The site on this target, an ImmA/IrrE family metallo-endopeptidase from Rhodococcus, poses a mixed chemical problem. Its β-strands present hydrophobic side chains alongside backbone groups that can take hydrogen bonds, and aromatic, acidic and basic residues lie close by. A binder has to cover the greasy surface while making up for the water it strips from the polar groups.

The target sequence is: MNLYMAAAAAGLIVVEGDLPEHEPSRYYHSHRCIVLRSGMPRADVRTALGHELGHADHGHLCSYDDEQTAKQERQADEYAARLLITNETYAAAEKEHGSHVGAIAHQLEVLPRLVHVWRDLYQRKGPASLVPGRCNSLCNAVPNRRTS

The starting design, a 76-residue minibinder, is: MRKVSLKEVKEALAILENAGFRPTVREDGESFVIDVTDKENPSRSKEFKITKYMSLERLEAAMEFLVDQMKALRNQ

Structure prediction before any mutation:
Amino acid sequence: MNLYMAAAAAGLIVVEGDLPEHEPSRYYHSHRCIVLRSGMPRADVRTALGHELGHADHGHLCSYDDEQTAKQERQADEYAARLLITNETYAAAEKEHGSHVGAIAHQLEVLPRLVHVWRDLYQRKGPASLVPGRCNSLCNAVPNRRTS
Amino acid sequence: MRKVSLKEVKEALAILENAGFRPTVREDGESFVIDVTDKENPSRSKEFKITKYMSLERLEAAMEFLVDQMKALRNQ
Repeated sequence: MNLYMAAAAAGLIVVEGDLPEHEPSRYYHSHRCIVLRSGMPRADVRTALGHELGHADHGHLCSYDDEQTAKQERQADEYAARLLITNETYAAAEKEHGSHVGAIAHQLEVLPRLVHVWRDLYQRKGPASLVPGRCNSLCNAVPNRRTS
Repeated sequence: MRKVSLKEVKEALAILENAGFRPTVREDGESFVIDVTDKENPSRSKEFKITKYMSLERLEAAMEFLVDQMKALRNQ
């Protein structure tokens, strides 16, 4: 999957630019813009971009509440895990590498953190909870999916 | 998915020029690399890389975003 095309389809701009060393990416909701820190390895770029797509999909805004901030970060990571890791690609990696998270993450081209997140989702909800597209902002409405 | 052309990006650079900056652009695979220099302080220069995948409306929004980034740099 080309994550840059996914961002564009969601109406988002992706810019690589200069960010502090400890900040791999940032999401600006008012601009609908994702900034990625320049020069990151591919796994770092994919993980960061998927995470920021999660913030965009949820419409997250900066929060002064530490619990809400932690929840938003967890939701963004869960979104990234569902987007970047599939049942098929995970099963193939596990068949190749056993339960070695680092080796699985390397093959999936994501950071190990997302493999842990994906496994946690799988254990809580089973394979169906890991289908891409379940975290769509257009699905925020009540179950009947009326306008707006 | 629409790809913006180099010509379209060069035309959109006027947004940066009108805001007091000197932009240049080159292609780099599926991206454009835009170097933006502040006319008032040429030592303030930043490089941005943007994807080709966007509408013209989003391209113009991207240029305005770069203006805002460069203006924020002036305040540091």

Every structure and every change in binding described here comes from computer prediction, and none is a laboratory measurement.

The binder starts out with its third strand lying along the target's Val15 and Glu16, and its second helix crossing the target's Ile13, Tyr28, His31, Cys33 and Val35. Its N-terminus and the stretch around its Thr51 and Tyr53 meet the target helix that carries Tyr4, Met5 and Ala8. Each step mutates the baseline, meaning the best design so far, and is compared with it.

The first step is Phe65Leu/Gln69Glu, both on the binder's second helix. Phe65 lies against the target's Val15, Tyr28, His31, Cys33 and Val35, while Gln69 only grazes the target's Tyr28. The pair is predicted to weaken binding sharply and is dropped. The complex can no longer be modelled reliably, so there are no new contacts to read. Leucine may be too small to replace a ring with such broad reach, but the added negative charge could also contribute.

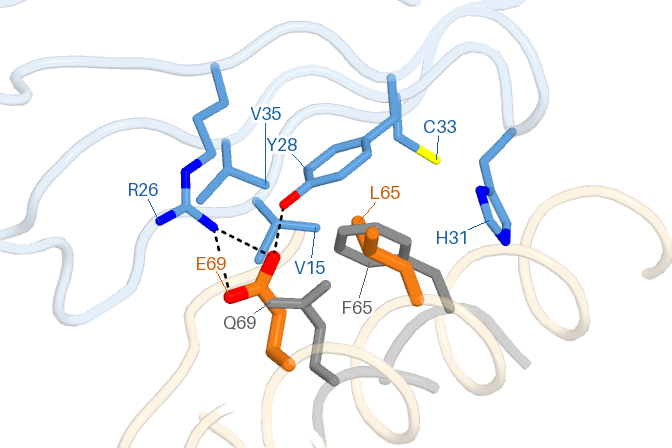
Phe65Leu/Gln69Glu near the target's Val15, Tyr28, His31, Cys33 and Val35, with old side chains in gray, new ones in orange and target residues in blue. Throughout, dashed lines are the polar contacts of just the one model drawn; the text follows the consensus of the predictions, so the two can differ.

Thr51Ser/Ala61Val changes both the strand and the helix. Thr51, on the third strand, touches the target's Tyr4, and Ala61, on the second helix, just reaches the target's Ile13. This variant scores above the baseline and replaces it. Ser51 keeps the Tyr4 contact and adds a backbone-to-backbone hydrogen bond with the target's Val14. Val61 rests against the target's Ile13 and His31, and the binder's Tyr53 now also meets Tyr4. Better strand pairing and a fuller hydrophobic contact are both plausible causes, and neither mutation can take the credit alone.

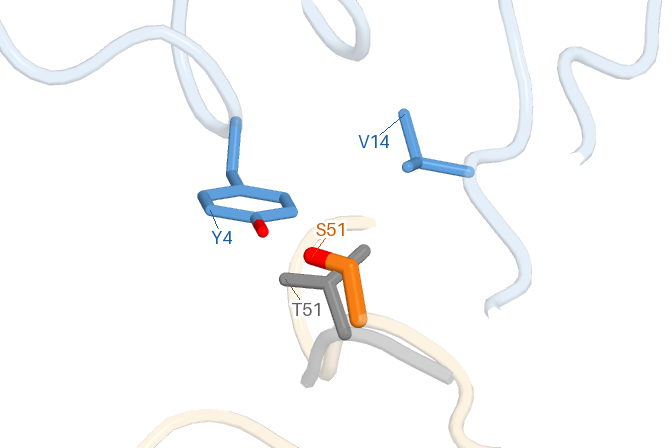
Thr51Ser beside the target's Tyr4 and Val14.

Ser51Trp puts a large aromatic ring in place of the small serine, which touches the target's Tyr4 and pairs with the backbone of its Val14. The mutation is predicted to strengthen binding and is carried forward. Trp51 keeps both interactions, and its indole probably offers Tyr4 more surface than serine can. Elsewhere, the binder's Tyr53 gives up its Tyr4 contact, Met1 touches the target's Met5, and Arg58 gains a hydrogen bond to the backbone of the target's Arg32, so small shifts across the interface may share in the gain.

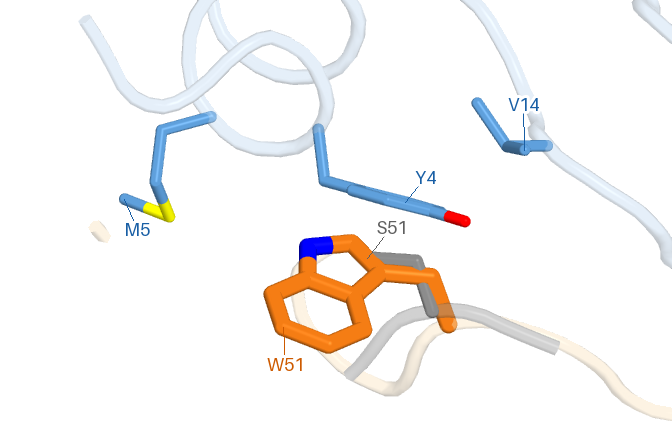
Ser51Trp with the target's Tyr4, Met5 and Val14.

Lys7Ala trims a side chain on the binder's first helix that has no lasting contact with the target. Predicted binding is essentially unchanged, and the baseline keeps its lysine. Ala7 makes no regular contact either, as befits a position away from the interface.

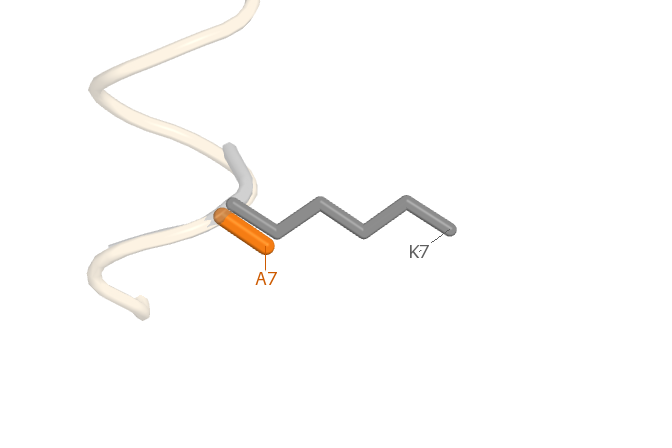
Lys7Ala, with no target residue close enough to draw.

Arg58Tyr replaces a residue on the second helix that hydrogen-bonds to the backbone of the target's Gly11, His31 and Arg32 and leans on its Ile13. The result scores far below the baseline and is discarded. Tyr58 touches Gly11 and Ile13 but makes none of those hydrogen bonds, and the binder's Met1 loses contact with the target's Ala9. Arginine's guanidinium group can donate to several backbone carbonyls at once, which a tyrosine cannot, and that is the likely difference.

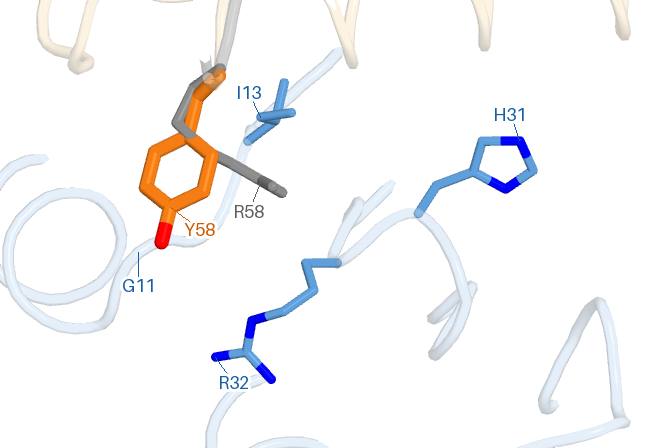
Arg58Tyr among the target's Gly11, Ile13, His31 and Arg32.

Glu64Leu swaps an acid for a hydrophobic residue at a position on the second helix that does not consistently touch the target. The computed effect is neutral, so the mutation is not kept. Leu64 finds no partner either. Although it neighbors Phe65 in the binder, it appears to have no target surface to bury.

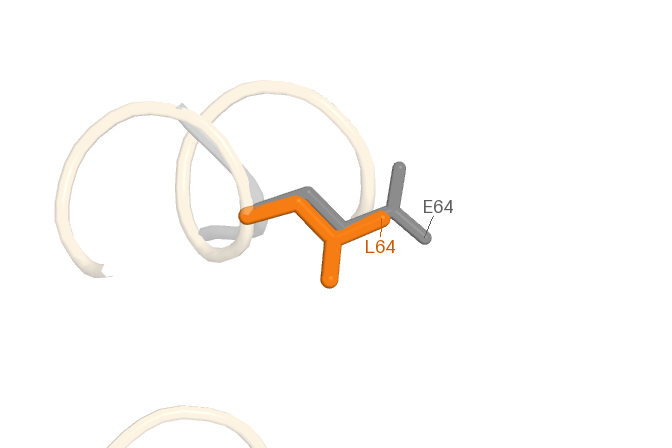
Glu64Leu, with no target residue near enough to show.

Trp51Met exchanges the indole for a flexible hydrophobic chain where the binder contacts the target's Tyr4 and pairs with its Val14. The change is computed to be unfavorable, and tryptophan stays. Met51 still touches Tyr4, but the backbone hydrogen bond to Val14 is gone. Serine also supported that bond, so a large side chain is not required for it. Tryptophan may do best because it combines the pairing with a broad aromatic contact.

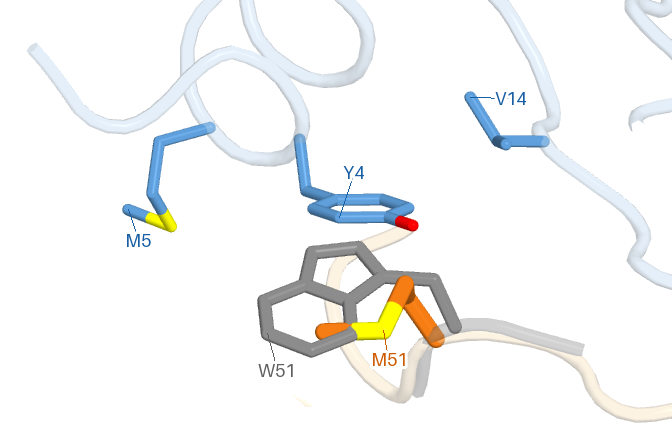
Trp51Met next to the target's Tyr4, Met5 and Val14.

Arg58Tyr/Phe65Tyr places two tyrosines on the second helix. Arg58 bonds to the target backbone at Gly11, His31 and Arg32 and touches Ile13, while Phe65 covers the target's Val15, Tyr28, His31, Cys33 and Val35. Binding is predicted to weaken greatly, and the baseline stands. No trustworthy arrangement of the two chains emerges. Arg58Tyr is already very costly by itself, so this step cannot show what the hydroxyl at position 65 does.

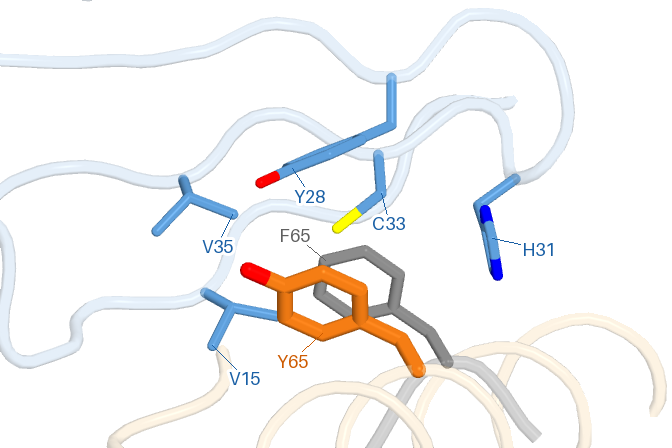
Phe65Tyr with the target's Val15, Tyr28, His31, Cys33 and Val35.

In Tyr53Gln/Gln69Asn, the binder's loop residue Tyr53 starts against the target's Met5, and Gln69 brushes the target's Tyr28. The double mutant falls far below the baseline in predicted binding and is set aside. Gln53 still touches Met5, Asn69 has no regular partner, and the binder's Met1 loses its own contact with Met5. An aromatic ring generally suits a methionine better than an amide does, so poorer coverage of Met5 is one possible cause. The contact changes are modest for so large a loss, however, and the two mutations are not separated.

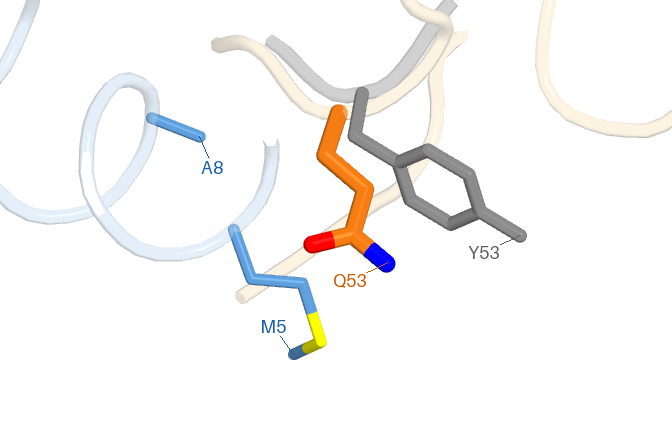
Tyr53Gln near the target's Met5 and Ala8.

Arg58Ile puts a branched hydrocarbon where arginine touches the target's Ile13 and bonds to the backbone of its Gly11, His31 and Arg32. This is computed to be strongly unfavorable and is not adopted. Ile58 retains only the Ile13 contact. Since tyrosine and isoleucine both reach Ile13 and both lose the hydrogen bonds, the value of arginine here most likely lies in its polar tip.

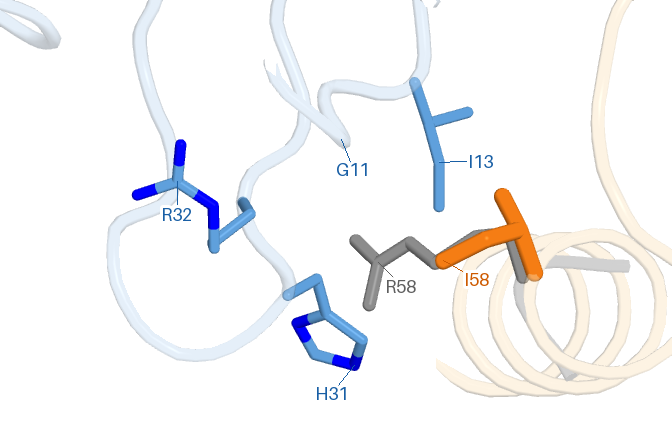
Arg58Ile with the target's Gly11, Ile13, His31 and Arg32.

Phe65Tyr, now alone, adds a hydroxyl to the ring that sits on the target's Val15, Tyr28, His31, Cys33 and Val35. It scores far below the baseline, so phenylalanine remains. Tyr65 keeps these contacts except the one with His31. The hydroxyl may be hard to accommodate on this largely nonpolar surface, either shifting the ring or losing water without finding a partner. Aromatic character alone does not seem to be enough.

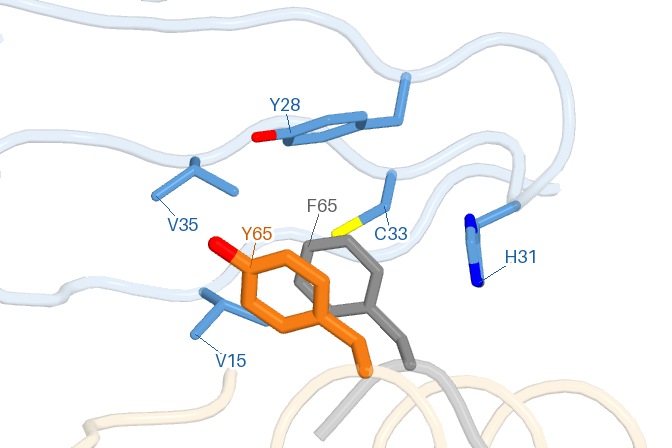
Phe65Tyr against the target's Val15, Tyr28, His31, Cys33 and Val35.

Ile50Leu moves the branch point of a side chain on the third strand that rests on the target's Val15. The variant scores about level with the baseline, which keeps isoleucine. Leu50 makes only light contact with the target's Ile13, Val14 and Val15. The position appears to tolerate some change in shape between hydrophobic residues of equal size.

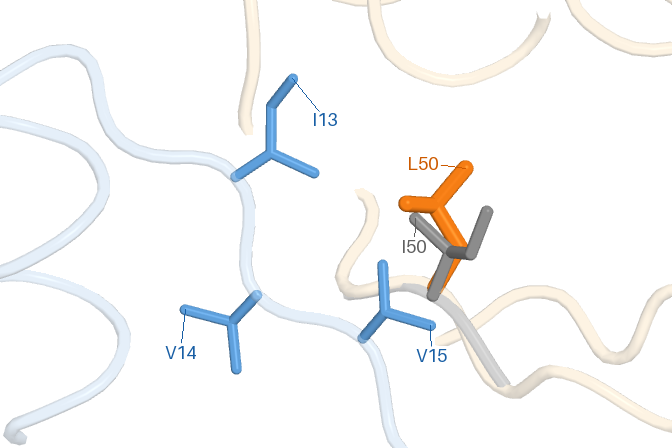
Ile50Leu beside the target's Ile13, Val14 and Val15.

Lys49Met removes the charge from a strand residue that lies against the target's Glu16 and pairs with its backbone. The mutation is predicted to weaken binding and is left behind. Met49 preserves both interactions, so the contacts do not explain the loss. A general attraction between the lysine and the acidic Glu16 could be involved, although no salt bridge between them is modelled.

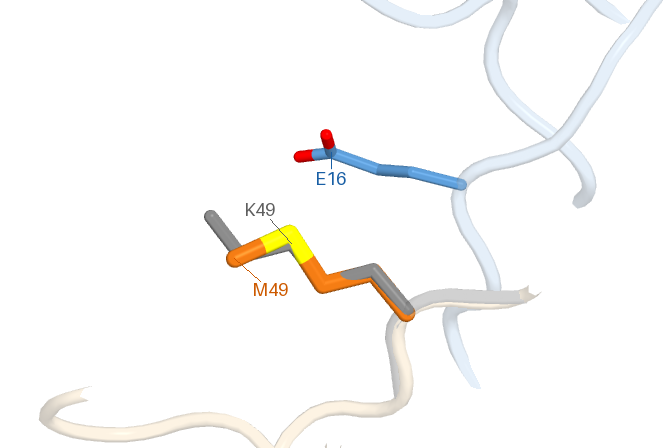
Lys49Met alongside the target's Glu16.

Lys49Asn/Phe65Val shortens both the lysine that pairs with the target's Glu16 and the phenylalanine that spans its Val15, Tyr28, His31, Cys33 and Val35. A large loss of binding is predicted, and neither mutation is kept. Asn49 holds its interactions with Glu16, but Val65 reaches only Cys33. The binder's Ile50 also loses the target's Val15, and Trp51 loses its bond to Val14, while Lys46 gains a nonpolar contact with the target's Asp18. The shrunken side chain at 65 is the likelier cause and may unsettle the strand too, though Asn49 could add to the damage.

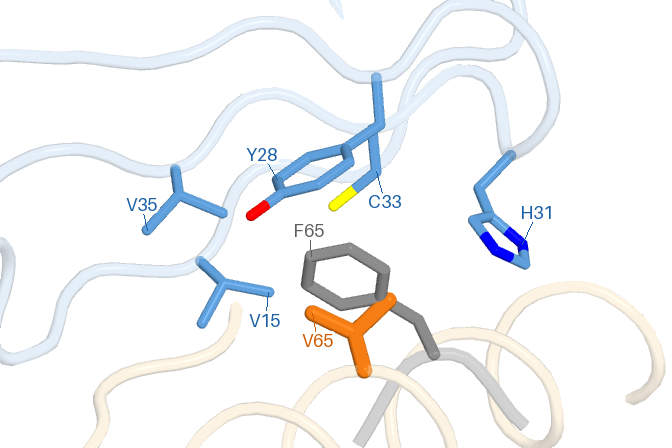
Phe65Val with the target's Val15, Tyr28, His31, Cys33 and Val35.

Phe48Tyr/Lys49Phe alters neighbors on the third strand, where Phe48 touches the target's Val15 and Lys49 lies along its Glu16. The combination is computed to be unfavorable, and the baseline is retained. Tyr48 and Phe49 make the same contacts as the residues they replace, leaving no visible cause. The result is consistent with a preference for lysine at 49, but the new hydroxyl at 48 cannot be excluded.

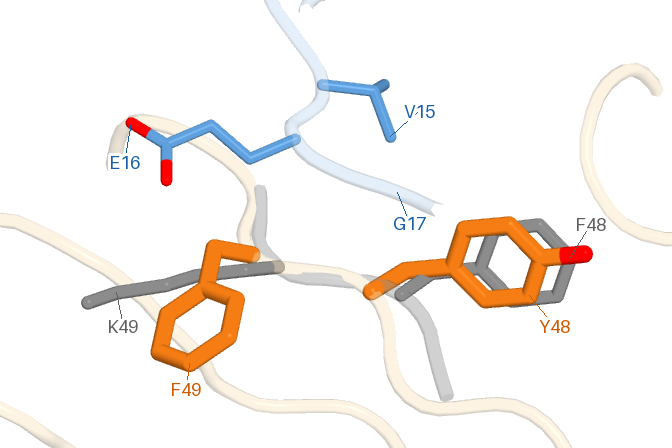
Phe48Tyr/Lys49Phe along the target's Val15, Glu16 and Gly17.

Phe65Ser puts a small polar residue in place of the ring covering the target's Val15, Tyr28, His31, Cys33 and Val35. It is predicted to weaken binding severely and is discarded. The binder has no dependable modelled position on the target. Serine presumably leaves the hydrophobic patch uncovered, and together with the tyrosine result this suggests that the site needs both the bulk and the nonpolar character of phenylalanine.

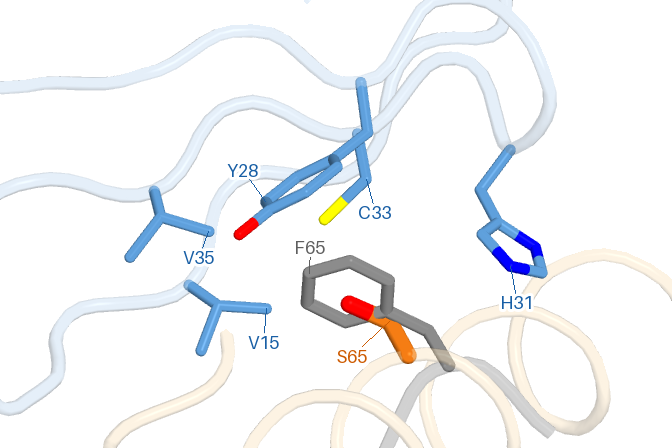
Phe65Ser facing the target's Val15, Tyr28, His31, Cys33 and Val35.

Ile50Glu introduces an acid where isoleucine meets the target's Val15. This design scores below the baseline and goes no further. Glu50 still touches Val15, but a carboxylate beside a nonpolar side chain probably pays for lost hydration with little in return. Leucine's neutral result at the same position fits that reading.

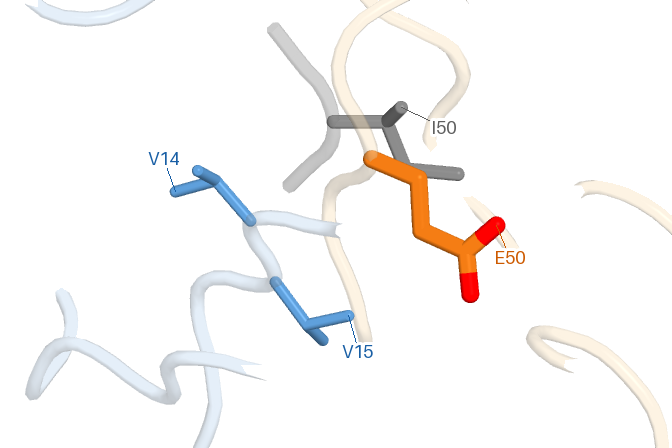
Ile50Glu by the target's Val14 and Val15.

Phe48Asp also brings an acid to the third strand, replacing the ring that touches the target's Val15. It is predicted to strengthen binding and becomes the new baseline. Asp48 remains in contact with Val15. Meanwhile the binder's Lys46 loses its salt bridge with the target's Asp18, Lys49 no longer rests on Glu16 although their backbones still pair, and Arg58 loses its bond to the backbone of the target's Arg32. These changes do not account for the gain. They do suggest that the ring at 48 and the salt bridge are dispensable in this design.

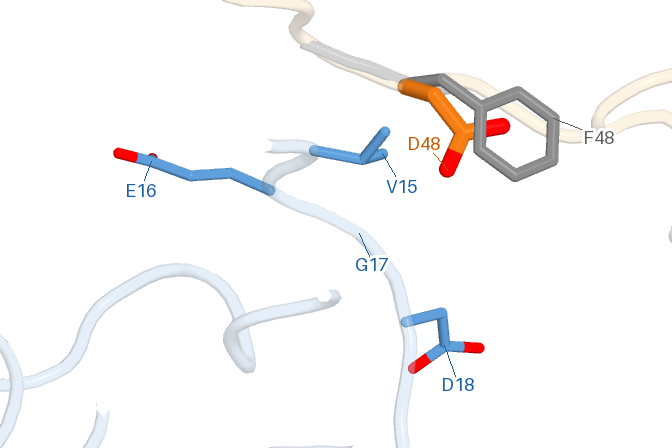
Phe48Asp near the target's Val15, Glu16, Gly17 and Asp18.

Glu64Gln neutralizes a residue on the second helix that, in the current baseline, just brushes the target's His31. Predicted binding hardly moves, and glutamate stays. Gln64 has no persistent contact with the target. As with leucine, the position seems too peripheral for its chemistry to matter much.

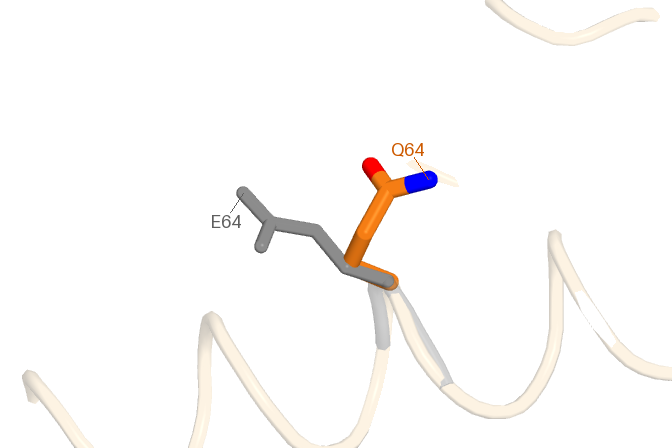
Glu64Gln, with no target residue within drawing range.

The best design overall carries Phe48Asp/Thr51Trp/Ala61Val relative to the start. It scores far above the starting design, and its interface is predicted with confidence.

Its sequence is: MRKVSLKEVKEALAILENAGFRPTVREDGESFVIDVTDKENPSRSKEDKIWKYMSLERLEVAMEFLVDQMKALRNQ

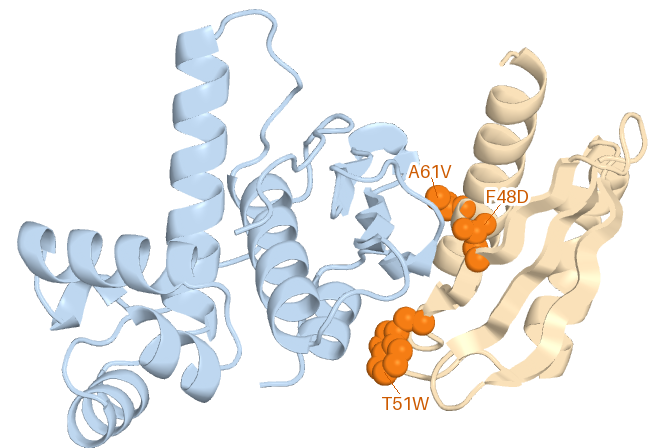
The final complex, with the target in pale blue, the binder in pale orange and the side chains that differ from the start as orange spheres.

For this target, the predictions favor a binder whose helix holds two residues in place. One is phenylalanine at 65, covering the target's Tyr28, His31, Cys33 and Val35. The other is arginine at 58, donating hydrogen bonds to the backbone of the target's Gly11 and His31, which it does despite the like charge of the target's nearby Arg32. Every variant that replaces either residue scores far lower. Between them, the binder's Val61 and Ala62 give compact hydrophobic contact with the target's Ile13, although the valine's benefit is only seen together with a mutation at 51. The binder's Asp68 hydrogen-bonds to the target's His31 but is untested.

Along the binder's strand, the predictions favor backbone pairing with the target's Val14 and Glu16, tryptophan at 51 against the target's Tyr4, isoleucine or leucine at 50, and lysine at 49. Aspartate is preferred to phenylalanine at 48, for reasons that remain unclear. The binder's Tyr53, on the target's Met5, and its Gln69 are best kept until they are tested separately, whereas positions 7 and 64 look tolerant. The changes to avoid are a smaller or more polar side chain at 65, loss of the hydrogen-bonding tip at 58, an acid at 50, and methionine at 49 or 51.